A binder to this site on a TIGR03618 family F420-dependent PPOX class oxidoreductase faces a mixed surface, where nonpolar side chains lie among threonines, tyrosines and positively charged residues. The chemical problem is to cover that surface while compensating polar groups for the water they lose.

Target sequence: MALHPGRGSRAGGRRGRGDPPVGPPYARAVHVLTAPQLAFVTERHLATLTTPRADGTPHVVPVAFTWDAAAGVARTTTGPATVKAANARRGDGRGGPARAALCQVDGRRWLTLEGTVTVTDDPGELDEALRRYAERYRPPRAGVERVVLRLAVDRVMSSRDLR

Starting 70-residue minibinder: SEAERFARELLSDLEYLLAFAEHKKAHGLKAGFDVSEFLDPAEFDELSPEDRARAEALYAQILANGGTDS

Predicted structure:
Amino acid sequence: MALHPGRGSRAGGRRGRGDPPVGPPYARAVHVLTAPQLAFVTERHLATLTTPRADGTPHVVPVAFTWDAAAGVARTTTGPATVKAANARRGDGRGGPARAALCQVDGRRWLTLEGTVTVTDDPGELDEALRRYAERYRPPRAGVERVVLRLAVDRVMSSRDLR
Amino acid sequence: SEAERFARELLSDLEYLLAFAEHKKAHGLKAGFDVSEFLDPAEFDELSPEDRARAEALYAQILANGGTDS
């Protein structure tokens, strides 16, 4: 099922008061990658994930990830007791999700996905993440306990040649 | 070929992970990942003998540089 996660360029309402704009156009932040950007994240590359530690310092480690264009999310799987999972689970300290970033580099080409990260062990989410992982990388190891880190992407940066 | 691409990609991943782990260790940091999150060493059996030997050496070096800060 290809669903758009409530974003795009259609009208959803008006914002005209002092609050920061949260409206359909940019707040629905399903980032559409350019064709070269999409090709790059479809090619088989590892990346780094940056998540915040409790003291606010960055934790930076390699991950595999997959891009879900319909949902505007990047997914990585990891063990439930890893530091990256704990950082994502802890959130922003105010009851909301932490911010995180994924950066993929291959020579002069690079792309960064920024957004908010959440953690789930939902079996349906795990099945989806592992199916996409197998398509991009390789069959996942059997008998491994995993959670999914979901990065809801709201900003994309890349080297010029991918734009 | 698919076999050549598979070997190239697998070795490239191992080299990337080792470089990351060695850099972290050289700066007094833990590797920050578990190599089993990326690959199953049983897949090395699909490689040519020379590529398998290379993959096994890289894998062993990554394990030697491993840590708990993943």
């Amino acid at each position: 099922m290809a669903l758009h996660p409530g974003r795009g360029s259609r009208a959803g309402g008006r914002r005209g008061r002092g609050d920061p704009p949260v409206g359909p156009p940019y707040a629905r932040a399903v980032h559409v990658l350019t064709a070269p950007q999409l090709a790059f994240v479809t090619e088989r590359h590892l990346a780094t994930l940056t998540t915040p530690r409790a003291d606010g310092t960055p934790h930076v480690v390699p991950v595999a990830f997959t891009w879900d264009a319909a949902a505007g999310v990047a997914r990585t799987t990891t063990g439930p007791a890893t530091v990256k999972a704990a950082n994502a689970r802890r959130g922003d300290g105010r009851g909301g999700p932490a911010r995180a970033a994924l950066c993929q580099v291959d020579g002069r080409r690079w792309l960064t996905l920024e957004g908010t990260v959440t953690v789930t062990d939902d079996p349906g989410e795990l099945d989806e993440a592992l199916r996409r992982y197998a398509e991009r990388y390789r069959p996942p190891r059997a008998g491994v306990e995993r959670v999914v880190l979901r990065l809801a992407v709201d900003r994309v940066m890349s080297s010029r040649d991918l734009r | 070929s698919e076999a050549e691409r598979f070997a190239r990609e697998l070795l490239s991943d191992l080299e990337y992970l080792l470089a990351f782990a060695e850099h972290k260790k050289a700066h007094g940091l833990k590797a920050g990942f578990d190599v089993s999150e990326f690959l199953d060493p049983a897949e090395f059996d699909e490689l040519s003998p020379e590529d398998r030997a290379r993959a096994e050496a890289l894998y062993a070096q990554i394990l030697a540089n491993g840590g708990t800060d993943s």

Initially, the binder's first helix lies across target Arg44, Leu46, Val61 and Pro62, and the following loop extends to Thr78, Lys84, Arg138 and Arg141. All structures and mutational effects are inferred from computational prediction rather than measured. Each design is compared with the parent sequence, the best found up to that point.

## Design 1: position 13

Mutating aspartate 13 to tyrosine appears strongly detrimental to predicted binding. This helix aspartate forms salt bridges with target Arg44 and Arg138 and rests against Leu46, whereas the mutant cannot be placed reliably. Lost charge, added bulk or both may be responsible.

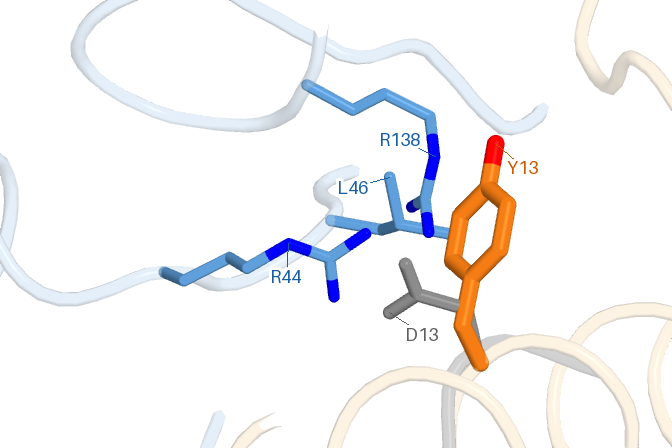
Aspartate 13 (gray) to tyrosine (orange), overlaid on the parent pose, with target Arg44, Leu46 and Arg138 (blue). Throughout, dashed lines are the polar contacts of just the one model drawn; some don't hold up in repeat predictions, and the text doesn't count them.

## Design 2: positions 32 and 38

Predicted affinity after mutating glycine 32 to leucine and phenylalanine 38 to glutamine is reduced. In the parent loop, Gly32 grazes target Val61, while Phe38 covers Leu46, Pro62 and Val63 and makes a backbone hydrogen bond to Tyr133. The mutant's placement is uncertain, and neither mutation can be blamed alone.

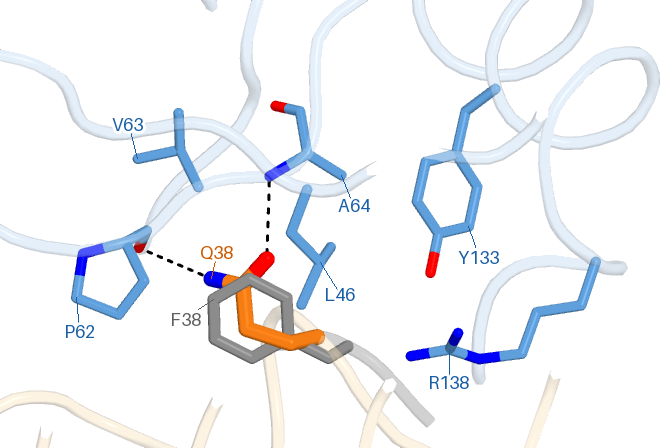
Phenylalanine 38 to glutamine, with target Leu46, Pro62, Val63 and Tyr133.

## Design 3: position 20

With phenylalanine 20 changed to methionine, the binder is predicted to perform like the parent sequence, which is retained. This helix position keeps target Pro62 but loses Val61, and polar links to Thr78, Tyr133 and Arg138 lapse elsewhere. Flexible methionine may replace enough of the ring's nonpolar surface.

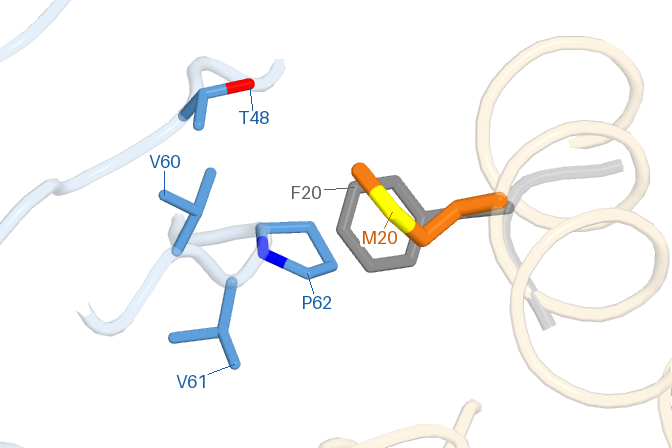
Phenylalanine 20 to methionine, with target Val61 and Pro62.

## Design 4: position 38

The phenylalanine 38 to lysine mutant looks like a step backward in predicted binding. No dependable bound arrangement emerges. The ring's nonpolar partners, target Leu46, Pro62 and Val63, presumably offer little compensation for burying a charge.

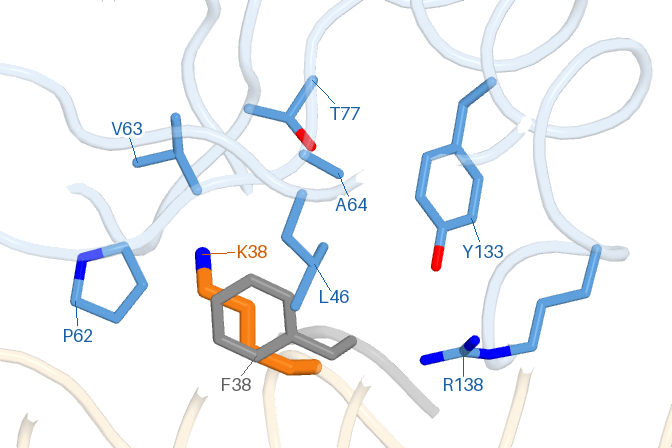
Phenylalanine 38 to lysine, with target Leu46, Pro62 and Val63.

## Design 5: position 24

Modelled binding is preserved when lysine 24 becomes isoleucine, and the parent sequence stands. The helix lysine only brushes target Val60, and isoleucine finds no lasting partner, so little seems to be at stake. Elsewhere, binder Lys30 gains a backbone hydrogen bond to target Arg53.

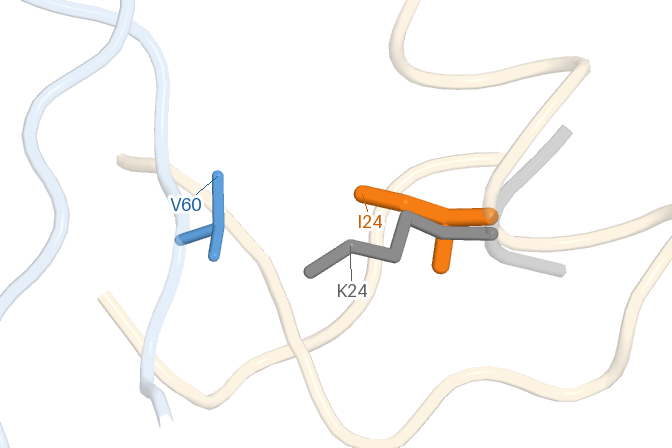
Lysine 24 to isoleucine, with target Val60.

## Design 6: position 16

Mutating tyrosine 16 to leucine appears inconsequential for predicted binding and is not adopted. The smaller helix residue only skims target Leu46, on which tyrosine rests, and the binder shifts. Its Glu9 and Asp13 lose their salt bridges to target Arg44. A new bridge from binder Arg8 to target Asp106 may compensate, despite nearby like charges such as target Arg109.

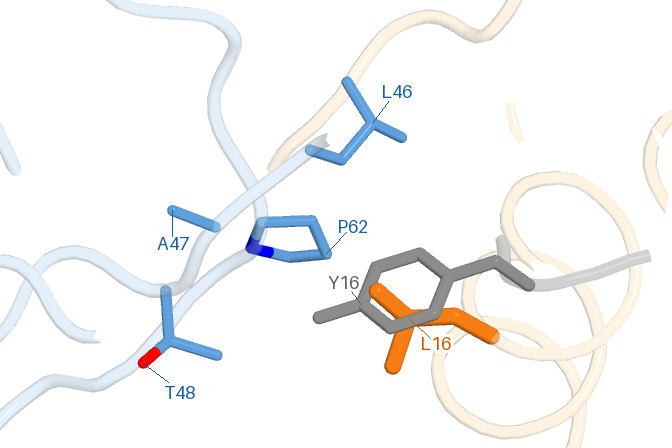
Tyrosine 16 to leucine, with target Leu46, Ala47 and Thr48.

## Design 7: positions 59 and 69

Predicted affinity after mutating tyrosine 59 to histidine and aspartate 69 to serine is improved, and both mutations enter the parent sequence. Binder position 59, in the third helix, has no stable target contact in either form. Position 69 trades a backbone hydrogen bond to the target's His59 for a glancing contact with Arg141, to which binder Ser70 gains a backbone hydrogen bond. This rearranged tail may help, but the mutations' effects cannot be separated.

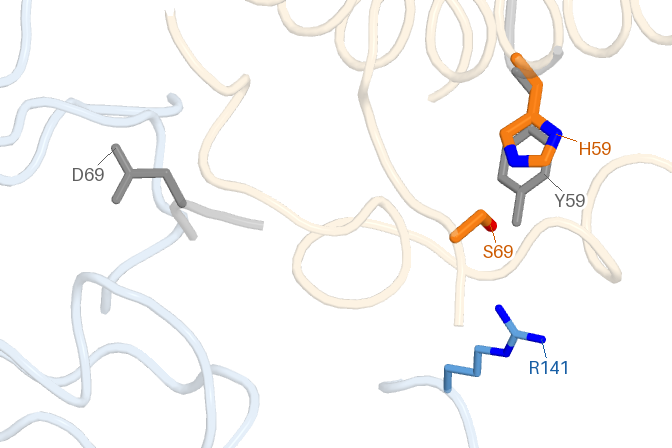
Tyrosine 59 to histidine and aspartate 69 to serine, with the earlier binder overlaid on the new pose and target Arg141 shown.

## Design 8: positions 37 and 43

With glutamate 37 and glutamate 43 each changed to aspartate, the binder is predicted to fall far below the parent sequence. In the parent loop, Glu37 lies against target Thr78, hydrogen bonds to it and pairs with Lys84, while second-helix Glu43 pairs with target Arg138. The mutant has no reliable placement. Both charges survive, suggesting that reach matters at one position or both.

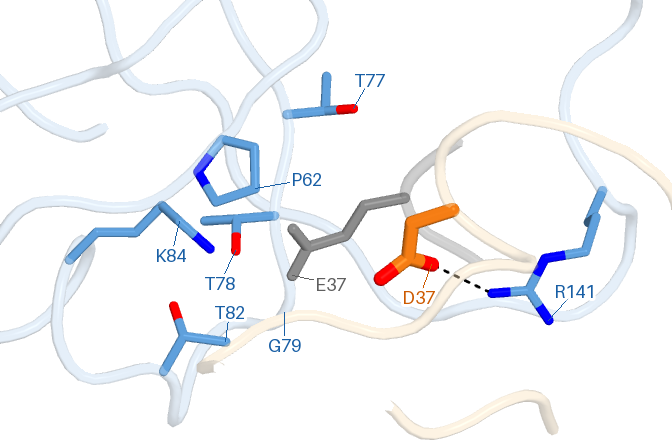
Glutamate 37 to aspartate, with target Thr78 and Lys84.

## Design 9: position 37

The glutamate 37 to glutamine mutant looks like a large step backward in predicted binding. Its bound arrangement is unresolved. Glutamine keeps the length and can still hydrogen bond, so the likely loss is the charge that pairs with target Lys84.

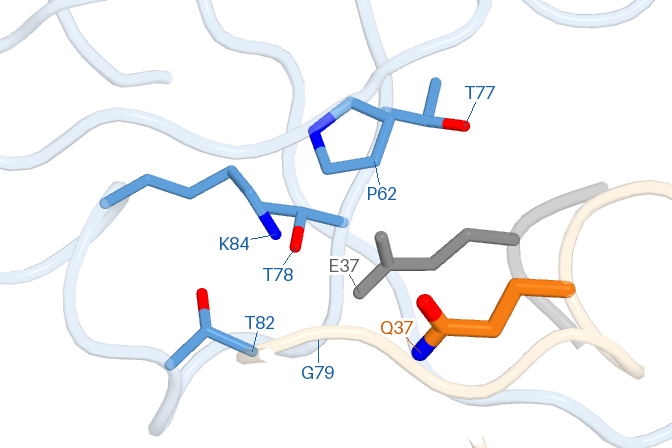
Glutamate 37 to glutamine, with target Thr78, Thr82 and Lys84.

## Design 10: position 22

Modelled binding is improved when glutamate 22 becomes glutamine, and the mutation is carried forward. Neither residue at this first-helix position engages the target consistently, so the contacts do not explain the gain.

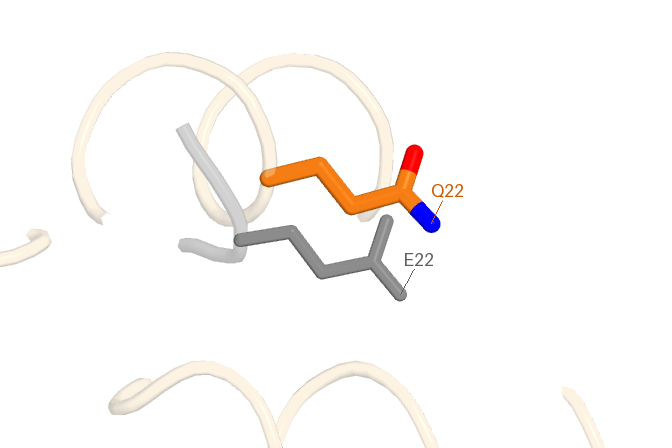
Glutamate 22 to glutamine, with no target residue close enough to draw.

## Design 11: position 24

Mutating lysine 24 to methionine appears beneficial to predicted binding, and the change joins the parent sequence. Lysine by this stage hydrogen bonds to the backbone of target Val60, which methionine merely brushes. Also lost are the links from binder Asp13, Ser36 and Phe38 to target Arg138, Arg141 and Tyr133, respectively. These changes leave the improvement unexplained.

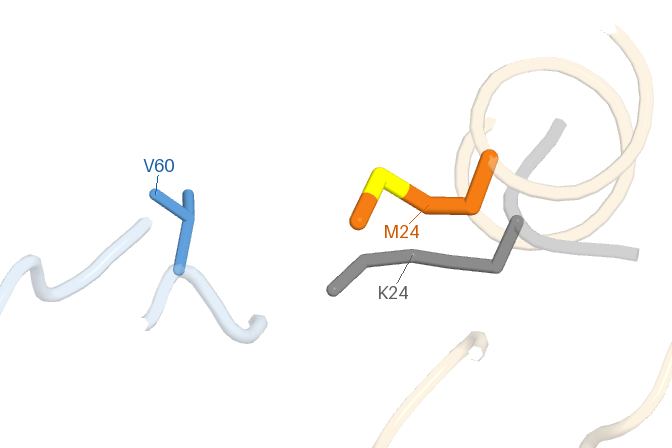
Lysine 24 to methionine, with target Val60.

## Design 12: position 37

Predicted affinity after mutating glutamate 37 to phenylalanine is sharply reduced. The ring lies against target Thr78 and Val144 but supplies neither the hydrogen bond to Thr78 nor the salt bridge to Lys84. Nonpolar contact seems a poor substitute here.

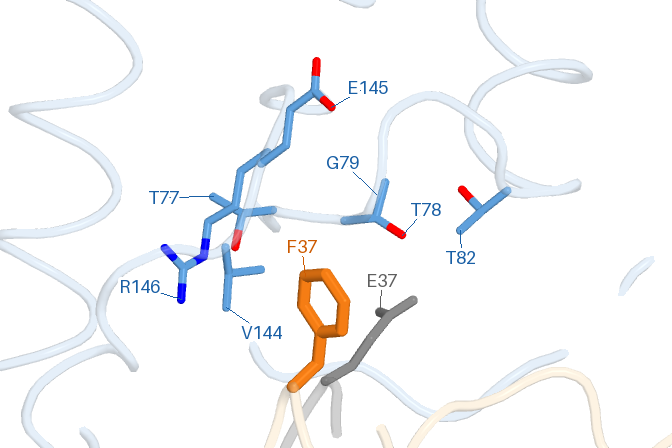
Glutamate 37 to phenylalanine, with target Thr78 and Val144.

## Design 13: position 38

With phenylalanine 38 changed to asparagine, the binder is predicted to underperform the parent sequence by a wide margin. Asparagine keeps target Pro62 and the parent's backbone hydrogen bond to Arg138, but loses Leu46 and Val63. The binder shifts, breaking the salt bridge from its Glu9 to target Arg44 and parting its Phe20 from target Thr48. The ring may therefore help position the helix as well.

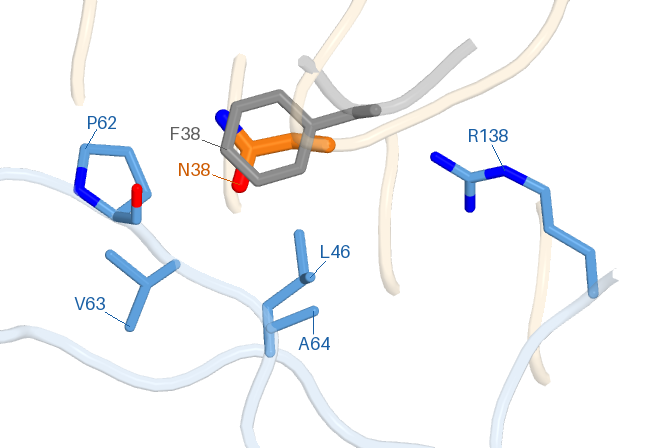
Phenylalanine 38 to asparagine, with target Leu46, Pro62, Val63 and Arg138.

## Design 14: positions 13 and 39

The mutant combining aspartate 13 to leucine with leucine 39 to histidine looks like a major setback in predicted binding. In the parent, Asp13 pairs with target Arg44 and contacts Leu46, while loop residue Leu39 only skims target Arg138 and Arg141. The mutant cannot be positioned with confidence. Losing the aspartate would fit design 1, although the histidine may contribute.

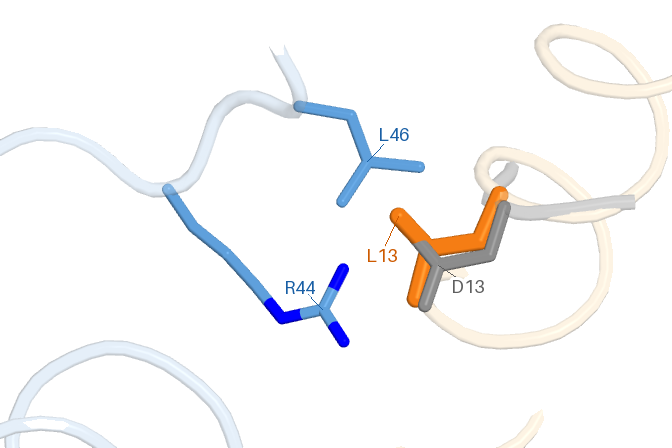
Aspartate 13 to leucine, overlaid on the parent pose, with target Arg44 and Leu46.

## Design 15: position 38

Modelled binding is severely impaired when phenylalanine 38 becomes alanine. Only target Leu46 remains in contact with this position, and the binder shifts. Its Glu43 replaces Glu9 in pairing with target Arg44, and its Phe20 leaves target Thr48. Nonpolar character without bulk seems insufficient.

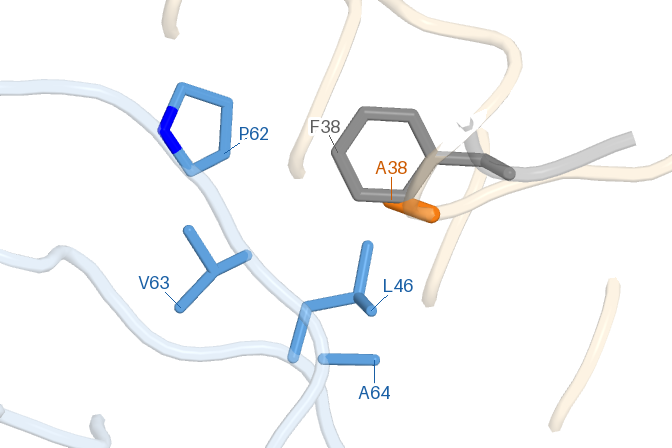
Phenylalanine 38 to alanine, with target Leu46, Pro62 and Val63.

## Design 16: position 20

Mutating phenylalanine 20 to leucine appears highly detrimental to predicted binding. The ring now spans target Thr48, Val60, Val61 and Pro62, and leucine loses both valines. Branched leucine may lack the reach of phenylalanine or methionine, although methionine's tolerance belongs to an earlier parent sequence.

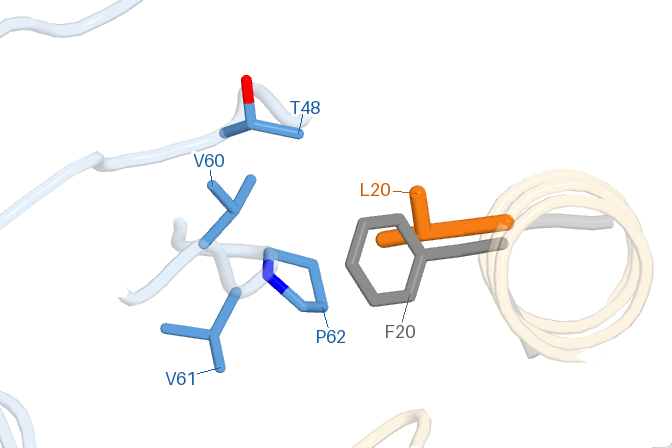
Phenylalanine 20 to leucine, with target Thr48, Val60, Val61 and Pro62.

## Design 17: position 37

Predicted affinity after mutating glutamate 37 to alanine is greatly reduced. Alanine gives up target Thr78 and Lys84 and only grazes Tyr133. Binder Phe20 and Asp40 also lose contact with target Thr48 and Arg141, respectively, and a new hydrogen bond from binder Tyr16 to target Thr48 apparently cannot compensate.

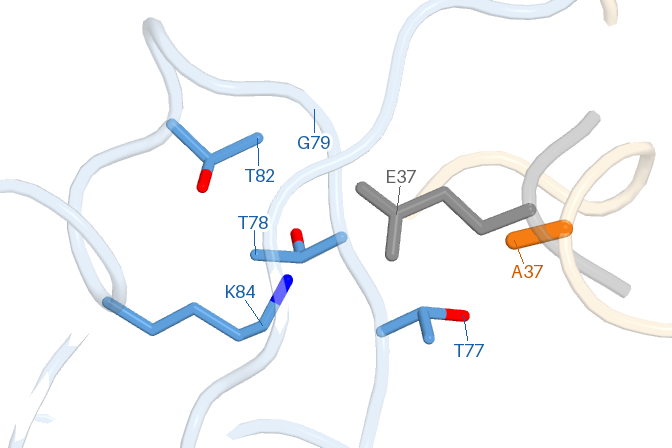
Glutamate 37 to alanine, with target Thr78 and Lys84.

## Design 18: position 54

With arginine 54 changed to glutamate, the binder is predicted to match the parent sequence, which is kept. Neither residue at this third-helix position holds a target contact, which probably explains why reversing the charge is tolerated.

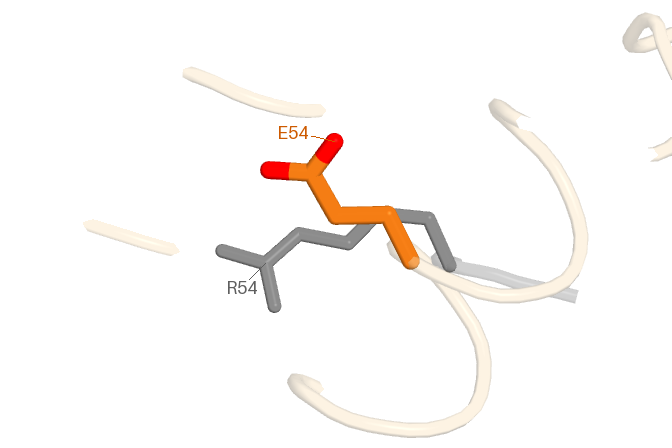
Arginine 54 to glutamate, with no target residue near enough to show.

## Design 19: positions 6 and 32

The mutant combining phenylalanine 6 to aspartate with glycine 32 to tryptophan looks like a large step backward in predicted binding. Position 6 loses a faint contact with target Arg138, yet tryptophan settles against target His59 and Val61, and binder Ser36 gains a hydrogen bond to target Arg141. The contacts do not account for the decline; either mutation might disturb the binder's own fold.

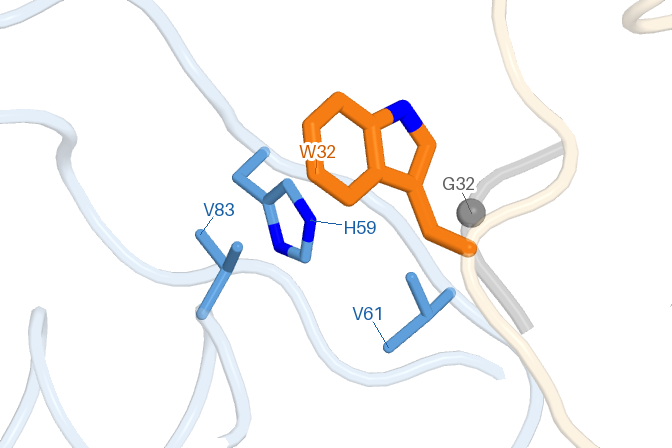
Glycine 32 to tryptophan, with target His59, Val61 and Val83.

## The resulting interface

The best sequence overall is design 11, predicted to bind far better than the starting binder and with a confidently modelled interface. It carries glutamate 22 to glutamine, lysine 24 to methionine, tyrosine 59 to histidine and aspartate 69 to serine.

Final sequence: SEAERFARELLSDLEYLLAFAQHMKAHGLKAGFDVSEFLDPAEFDELSPEDRARAEALHAQILANGGTSS

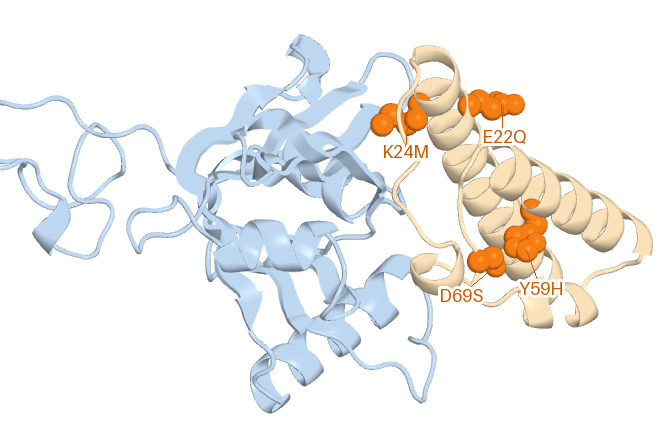
The final complex, with the target pale blue, the binder pale orange and side chains that differ from the start as orange spheres.

The predictions favor a nonpolar centre flanked by acidic side chains. At the centre, binder position 38 is best served by phenylalanine over target Leu46, Pro62 and Val63, and position 20 by phenylalanine, or possibly methionine, beside target Pro62. On the flanks, they favor glutamate at position 37 against target Thr78 and Lys84, and aspartate at position 13 against target Arg44. Binder Glu9 and Glu43 add salt bridges to target Arg44 and Arg138, though neither is tested alone, and position 16 accepts tyrosine or leucine.

The predictions disfavor removing the charge at position 37, placing bulky neutral residues at 13, using small or polar residues at 38, and substituting leucine at 20. The predicted gains come from peripheral positions, for reasons the contacts largely leave open, in designs that keep these central aromatic and acidic residues intact.